The target was the cell wall / vacuolar inhibitor of fructosidase from Actinidia, or possibly one domain of it.

Target sequence: MSMSFTMTRVVLLFLFVSSALNYRSQADLIDKTCMETQYSGLCISTLRSSRSSKGADRDGLVRIIFQTGLAKATSTLNLVNNLLKRATDGSPLQECLETCADVYETIQIYVQDSLEDVGVNNNEAADYGEKAENELQDCEQAFSEKNIKTPLPLVANNNVVKQLVIIGTDLVVV

Starting minibinder: GALARKLVRKSFKILKANAARMTPDQRAEAKNLIKKITFADPNKTTDDDLRDRMQDFADYVEAAVA

Structure prediction before any mutation:
């Protein structure tokens, strides 16, 4: 009874300490990984808010960044489609929003291709990330060319998608 | 670049519209043809070359769903 109770305390303390060390080493991996991107703050907050980061290796962390970018691109396409429902047929606003919808459909494809290439062909993952980043430029430029303001929610979402794609691209570059 | 990006967007729309009538191998080949536009070397590829690649893609999809 006394020896069994003592052994139980030692085992519970060992399991508690081992769990704390594992948690700290995962937090260190996120910090070390995110030091390699120009958007380290967004990188850290994105990875720490994702339950999938627990137990992920470096490639898994990069995949989470691209998955987050894909989810944000998808929600932005939904935003654009909702704005299209309210746009007047034939208006310059409708044309700009149609361009942005096409842009975001293409970004979804490129980000998915980057995601699939992480750890398999990192140069190709970076190339698709660069193509996705270049697509965002055309959405904003469509509004600029017609001298109308890009809707502020779309500006905000464009910036977040751009930064997430840049993070993923930074992290796959060797 | 700007022409290549516009052609790629059109190509993905065409593929999406026809994909259900294509086999997996045909969809993969169509994507490879789009990839030739996506990654065209801007220093070695004219606008006419890009339009030819777009036509090759469009012809492939048309034949696949005929």
């Amino acid at each position: 009874m006394s020896m069994s109770f003592t052994m139980t305390r030692v085992v519970l303390l060992f399991l508690f300490v081992s769990s704390a060390l594992n948690y700290r080493s995962q937090a260190d991996l996120i910090d070390k990984t995110c030091m390699e991107t120009q958007y380290s703050g967004l990188c850290i907050s994105t990875l720490r808010s994702s339950r999938s980061s627990k137990g992920a290796d470096r490639d898994g962390l990069v995949r989470i960044i691209f998955q987050t970018g894909l989810a944000k691109a998808t929600s932005t396409l939904n935003l654009v489609n909702n704005l299209l429902k309210r746009a007047t047929d034939g208006s310059p606003l409708q044309e700009c929003l149609e361009t942005c919808a096409d842009v975001y459909e293409t970004i979804q494809i490129y980000v998915q291709d980057s995601l699939e290439d992480v750890g398999v062909n990192n140069n190709e993952a970076a190339d698709y990330g660069e193509k996705a980043e270049n697509e965002l430029q055309d959405c904003e430029q469509a509004f600029s060319e017609k001298n109308i303001k890009t809707p502020l929610p779309l500006v905000a979402n464009n910036n977040v998608v751009k930064q997430l794609v840049i993070i993923g691209t930074d992290l796959v570059v060797v | 670049g700007a022409l290549a990006r516009k052609l790629v967007r059109k190509s993905f729309k065409i593929l999406k519209a026809n994909a259900a009538r294509m086999t997996p191998d045909q969809r993969a080949e169509a994507k490879n043809l789009i990839k030739k536009i996506t990654f065209a070397d801007p220093n070695k590829t004219t606008d006419d070359d890009l339009r030819d690649r777009m036509q090759d893609f469009a012809d492939y999809v048309e034949a696949a769903v005929a």

Every structure and outcome here was computed, and none was measured in an experiment.

The first mutant combined R9Y and F39Y. In the binder's first helix, R9 had packed against target D102, V103 and T106 and formed salt bridges with E135 and D138. In its second helix, F39 had rested on target D127, Y128 and K131. Predicted affinity fell. The binder took a different pose, with Y9 hydrogen bonding to target E133 and touching I166, while Y39 found no lasting partner. Either edit could have prompted the move.

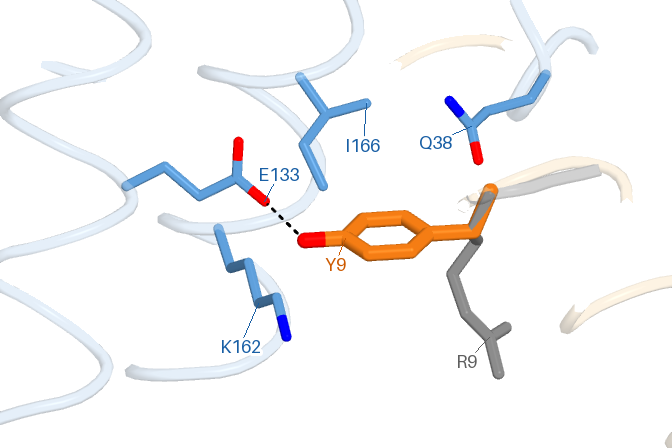
R9Y near target Q38, E133, K162 and I166, with the old binder laid onto the new pose, the old side chain gray, the new one orange and target residues blue. The close-ups each come from a single predicted structure, whose polar contacts are dashed; the description keeps to bonds found in a majority of the models.

V8M and R9S changed the starting design at neighbouring positions: V8, which grazed target Y110, and the salt-bridging R9. Computed binding went down sharply, and the binder could not be placed reliably. Serine lacks arginine's reach and charge, but methionine may have shared the blame.

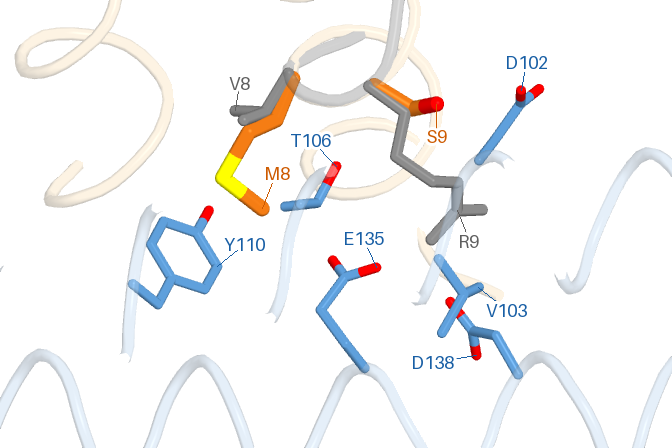
V8M and R9S laid onto the earlier pose, with target D102, V103, T106, Y110, E135 and D138.

R9K alone put another positive side chain opposite target E135 and D138. It came out far behind in the prediction, with no dependable pose. Charge alone was apparently not enough to replace arginine, whose flat guanidinium group offers both packing surface and several hydrogen bond donors.

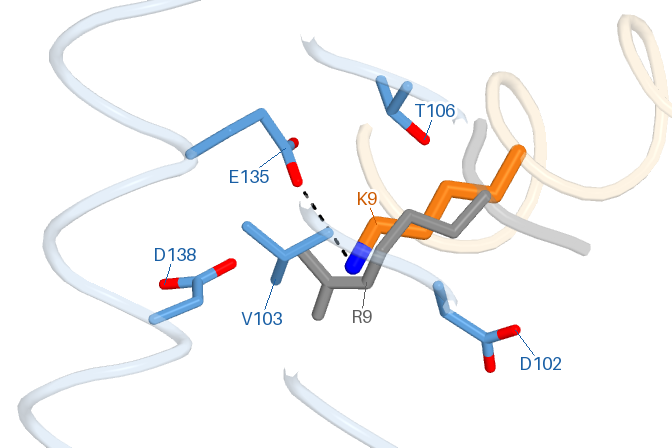
R9K with target D102, V103, T106, E135 and D138.

The next mutant paired V8I with K16N, in the first helix, where the old residues had only brushed target Y110 and E105, respectively. The pair was expected to hurt. I8 still grazed Y110, and N16 lightly touched target I109. Elsewhere, binder R5 lost its packing on target N134, and binder R9 on V103 and T106, suggesting that the helix sat less snugly.

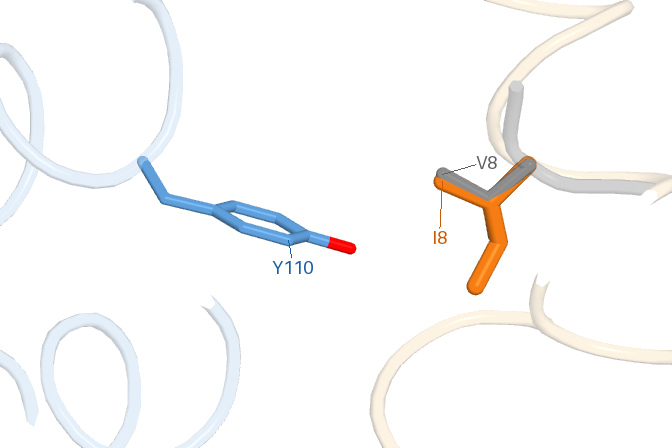
V8I beside target Y110.

K16H changed only the binder lysine that skimmed target E105. Predicted affinity fell steeply, and the pose became uncertain. A long, positive side chain may suit this acidic surface better than a short, mostly neutral ring, although so light a contact hardly explained the size of the loss.

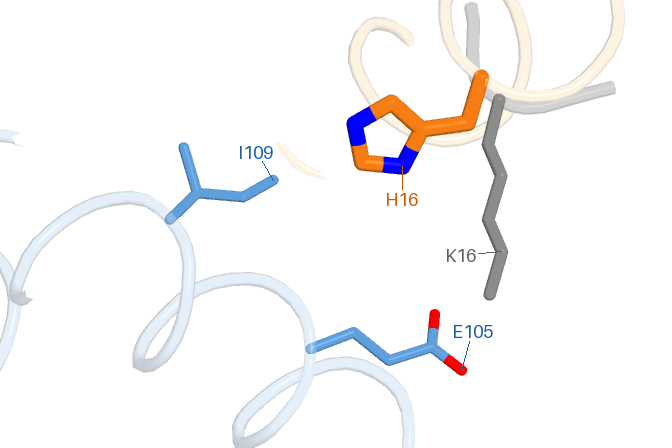
K16H with target E105 and I109.

V8L placed leucine at the binder's glancing contact with target Y110. This mutant finished far behind in the prediction and had no convincing placement. Like methionine and isoleucine, leucine is larger than valine, so room may have been limited, though no clash was demonstrated.

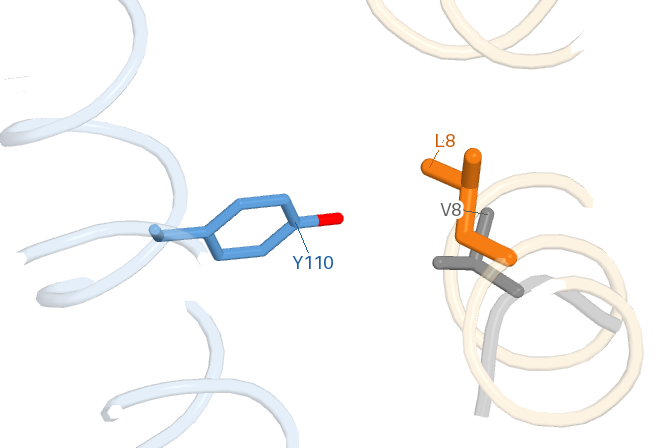
V8L beside target Y110.

T38V, in the second helix, replaced a threonine that packed on target Y110 and K131 and hydrogen bonded to K131 through its backbone. Computed binding went up, and this mutant became the working design. V38 kept those contacts, and binder K31 gained a salt bridge with target D113. Valine has threonine's shape with a methyl in place of the hydroxyl, which probably suited the tyrosine ring and the lysine's hydrocarbon stem. The backbone bond needed no hydroxyl.

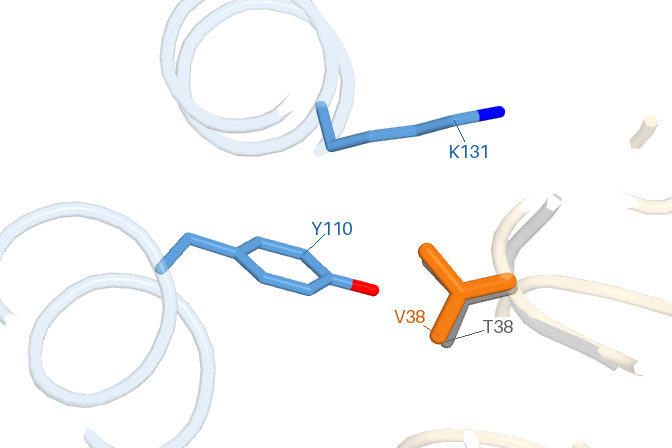
T38V with target Y110 and K131.

K13R altered a first-helix lysine that both packed against target D102 and formed a salt bridge with it. Predicted affinity fell below that of the working design. Arginine retained the bridge but lost the packing, so its broader tip may have fitted less well.

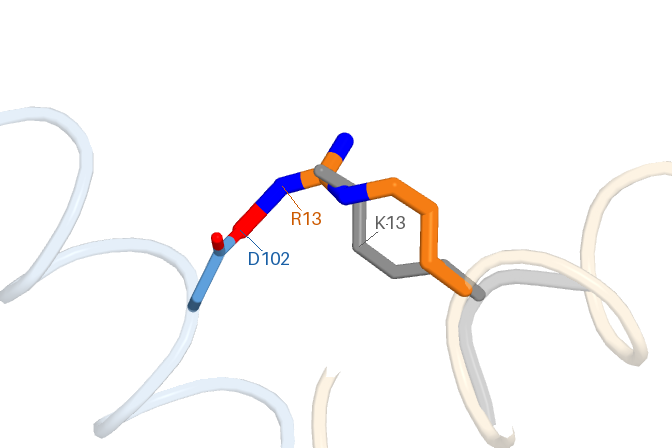
K13R beside target D102.

F12Y added a hydroxyl to the first-helix ring that lay on target T106 and I109. It came out ahead in the prediction and joined T38V in the working design. Y12 packed on the same residues, so the contacts did not explain the gain. A polar tip may simply have suited the acidic surroundings.

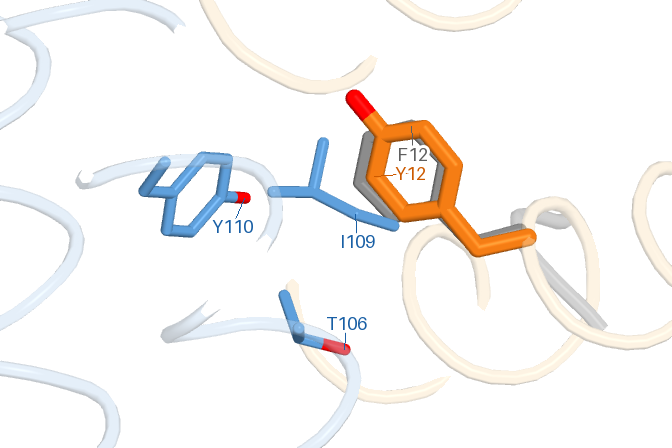
F12Y with target T106, I109 and Y110.

N32D introduced a negative charge at a second-helix position with no persistent target contact. Computed binding was essentially unchanged, and the edit was not kept. D32 also stayed clear of the target, presumably too distant for its charge to matter.

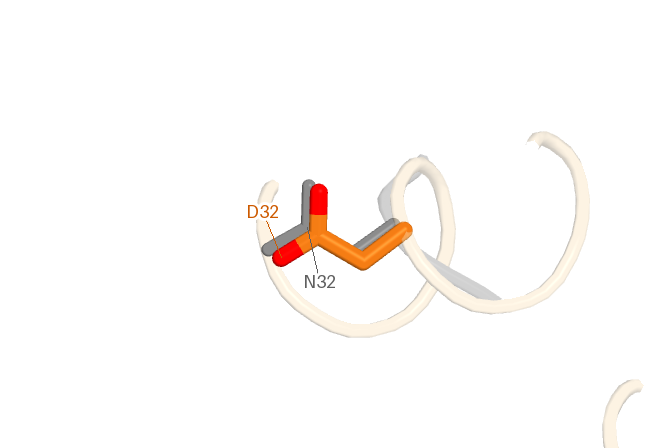
N32D, with no target residue near enough to be drawn.

K13H returned to the binder lysine paired with target D102. Predicted affinity dropped a long way. Histidine made a hydrogen bond to D102 in place of the salt bridge and packing. Together with the milder loss from arginine, this suggested that both charge and fit mattered here.

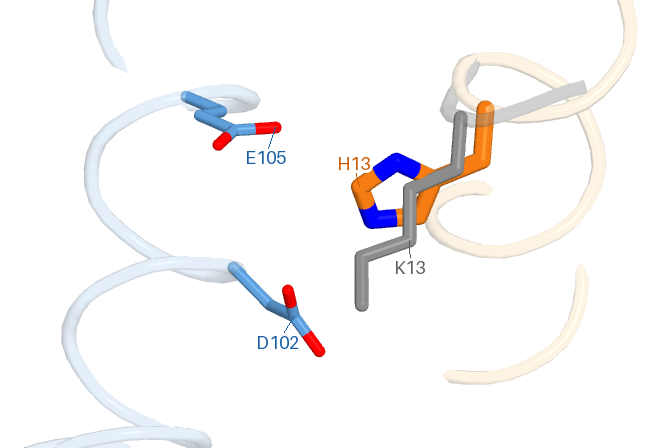
K13H with target D102 and E105.

F39R exchanged the binder ring resting on target D127, Y128 and K131 for a charged chain. The edit was expected to hurt. R39 formed a salt bridge with target E124 and a hydrogen bond to Y128, but the ring's packing was gone. Binder K35 switched from target E124 to D113, binder K31 lost its bridge to D113, and binder Y12 left target T106. The new polar contacts apparently did not repay the lost packing and the reshuffling.

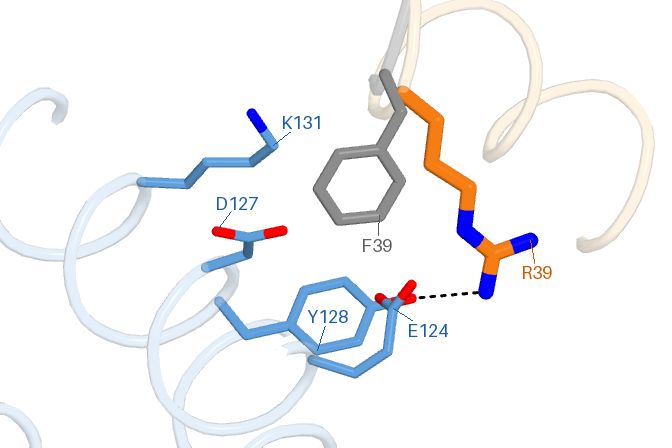
F39R with target E124, D127, Y128 and K131.

K35F put an aromatic ring in place of the second-helix lysine bridging to target E124. Computed binding went down heavily. F35 only grazed target Y128, and the bridge from binder K31 to target D113 disappeared too. The ring seemed to gain almost no packing in exchange for the lost charge pairs.

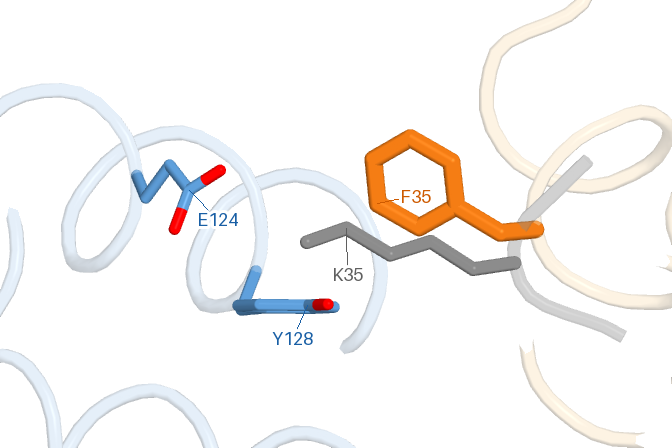
K35F with target E124 and Y128.

R9N was combined with the reversion Y12F. In the working design, R9 packed on target D102 and D138 and bridged to E135 and D138, while Y12 lay on T106 and I109. The mutant came out behind in the prediction. N9 hydrogen bonded to T106 and the backbone of D102, and F12 packed only on I109. Binder R5 shifted its packing from D138 to D102, V103 and T106, and binder K13 lost its hold on D102. Undoing a favorable edit may have contributed, so asparagine's own effect was unclear.

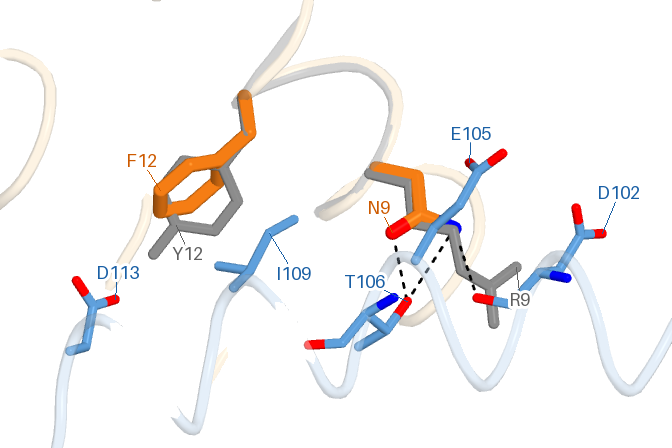
R9N and Y12F with target D102, E105, T106, I109 and D113, the old binder laid onto the new pose.

R9L and P24E replaced that same salt-bridging arginine and a second-helix proline that had no regular contact with the target. Predicted affinity rose, and both edits entered the working design. L9 packed on target D102, E105 and T106, while E24 stayed away from the interface. Binder R5 again moved its packing from D138 to D102, V103 and T106, and it bridged to both E135 and D138. Binder Y12 lost its packing on T106, and binder K13 its packing on D102. Leucine may have supplied a compact nonpolar fit that the other replacements lacked, with R5 covering the acidic pair. However, E24 could have acted through the binder's own helix, so neither edit could be credited alone.

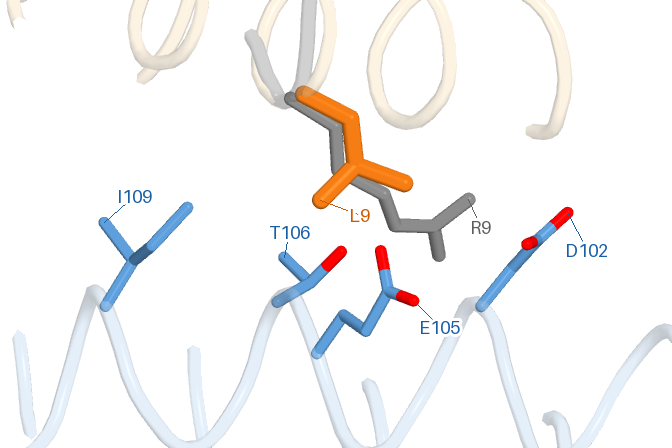
R9L with target D102, E105, T106 and I109, the old binder laid onto the new pose.

K35A and F39S shortened the binder lysine paired with target E124 and the ring lying on target D127, Y128 and K131. The prediction put this mutant far behind, without a trustworthy pose. Removing a salt bridge and a broad packing surface together probably left the second helix little to hold on with.

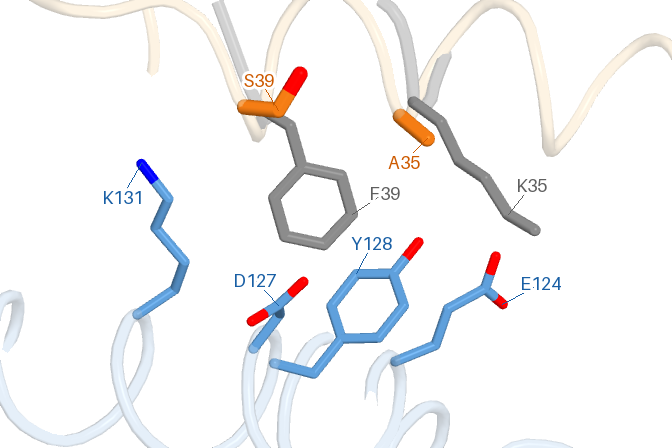
K35A and F39S with target E124, D127, Y128 and K131.

K35D reversed the charge facing target E124. Computed binding went down. D35 sat close to the like-charged E124, although both it and binder K31 hydrogen bonded to target Y128. Those bonds may have softened the repulsion, which could explain why aspartate cost less than phenylalanine had.

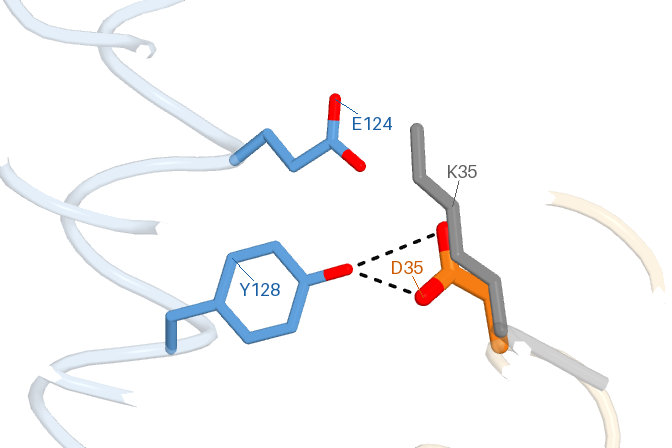
K35D with target E124 and Y128.

V8S and F39Y changed the binder valine, by now packed on target Y110, and the ring on target D127, Y128 and K131. Predicted affinity fell sharply, and no reliable pose emerged. Serine offers little nonpolar surface, and tyrosine's hydroxyl may have been awkward to accommodate, but their effects could not be separated.

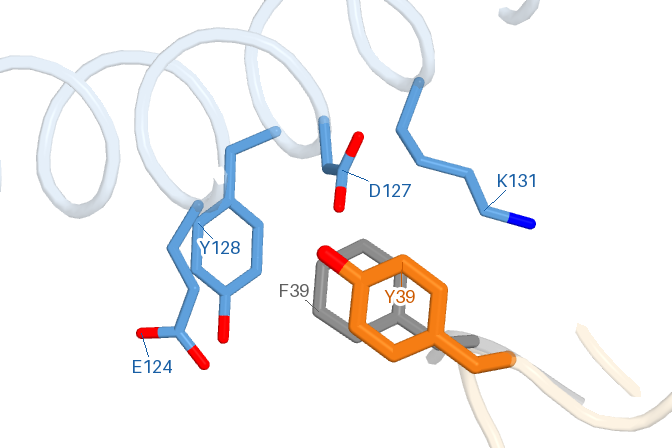
F39Y with target E124, D127, Y128 and K131.

The best design overall carried R9L, F12Y, P24E and T38V. It came out far ahead of the start in the prediction, with a confidently modelled interface.

Final minibinder: GALARKLVLKSYKILKANAARMTEDQRAEAKNLIKKIVFADPNKTTDDDLRDRMQDFADYVEAAVA

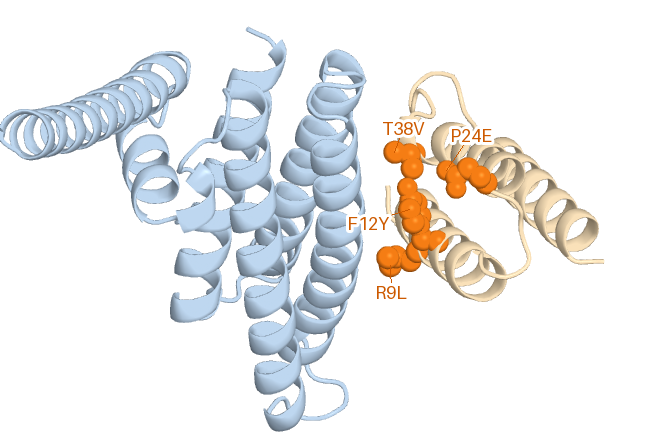
The final complex, with the target pale blue, the binder pale orange and the side chains that differ from the start as orange spheres.

On this acidic, helical face of the target, the predictions favored nonpolar packing supported by well-placed positive charges. In the binder's first helix, that meant valine at position 8 against target Y110, leucine at 9 against D102, E105 and T106 (tested only alongside P24E), and tyrosine at 12, which in the final model packed on I109 and hydrogen bonded to D113. In the second helix, they favored valine at 38 against target Y110, Y128 and K131, with its backbone bond to K131, and phenylalanine at 39 against D127, Y128 and K131. The salt bridges came from binder R5 to target E135 and D138, binder K31 to target D113, and binder K35 to target E124.

The predictions also favored keeping the binder's lysines at 13 and 16, though neither was among the final design's main contacts. They argued against enlarging V8, removing or reversing the charge at 35, and making position 39 more polar, with the caution that several of those edits were tested only in pairs. Even the conservative-looking R9K, K13R and V8L lowered computed binding, so the favored side chains appeared to need the right shape as well as the right charge.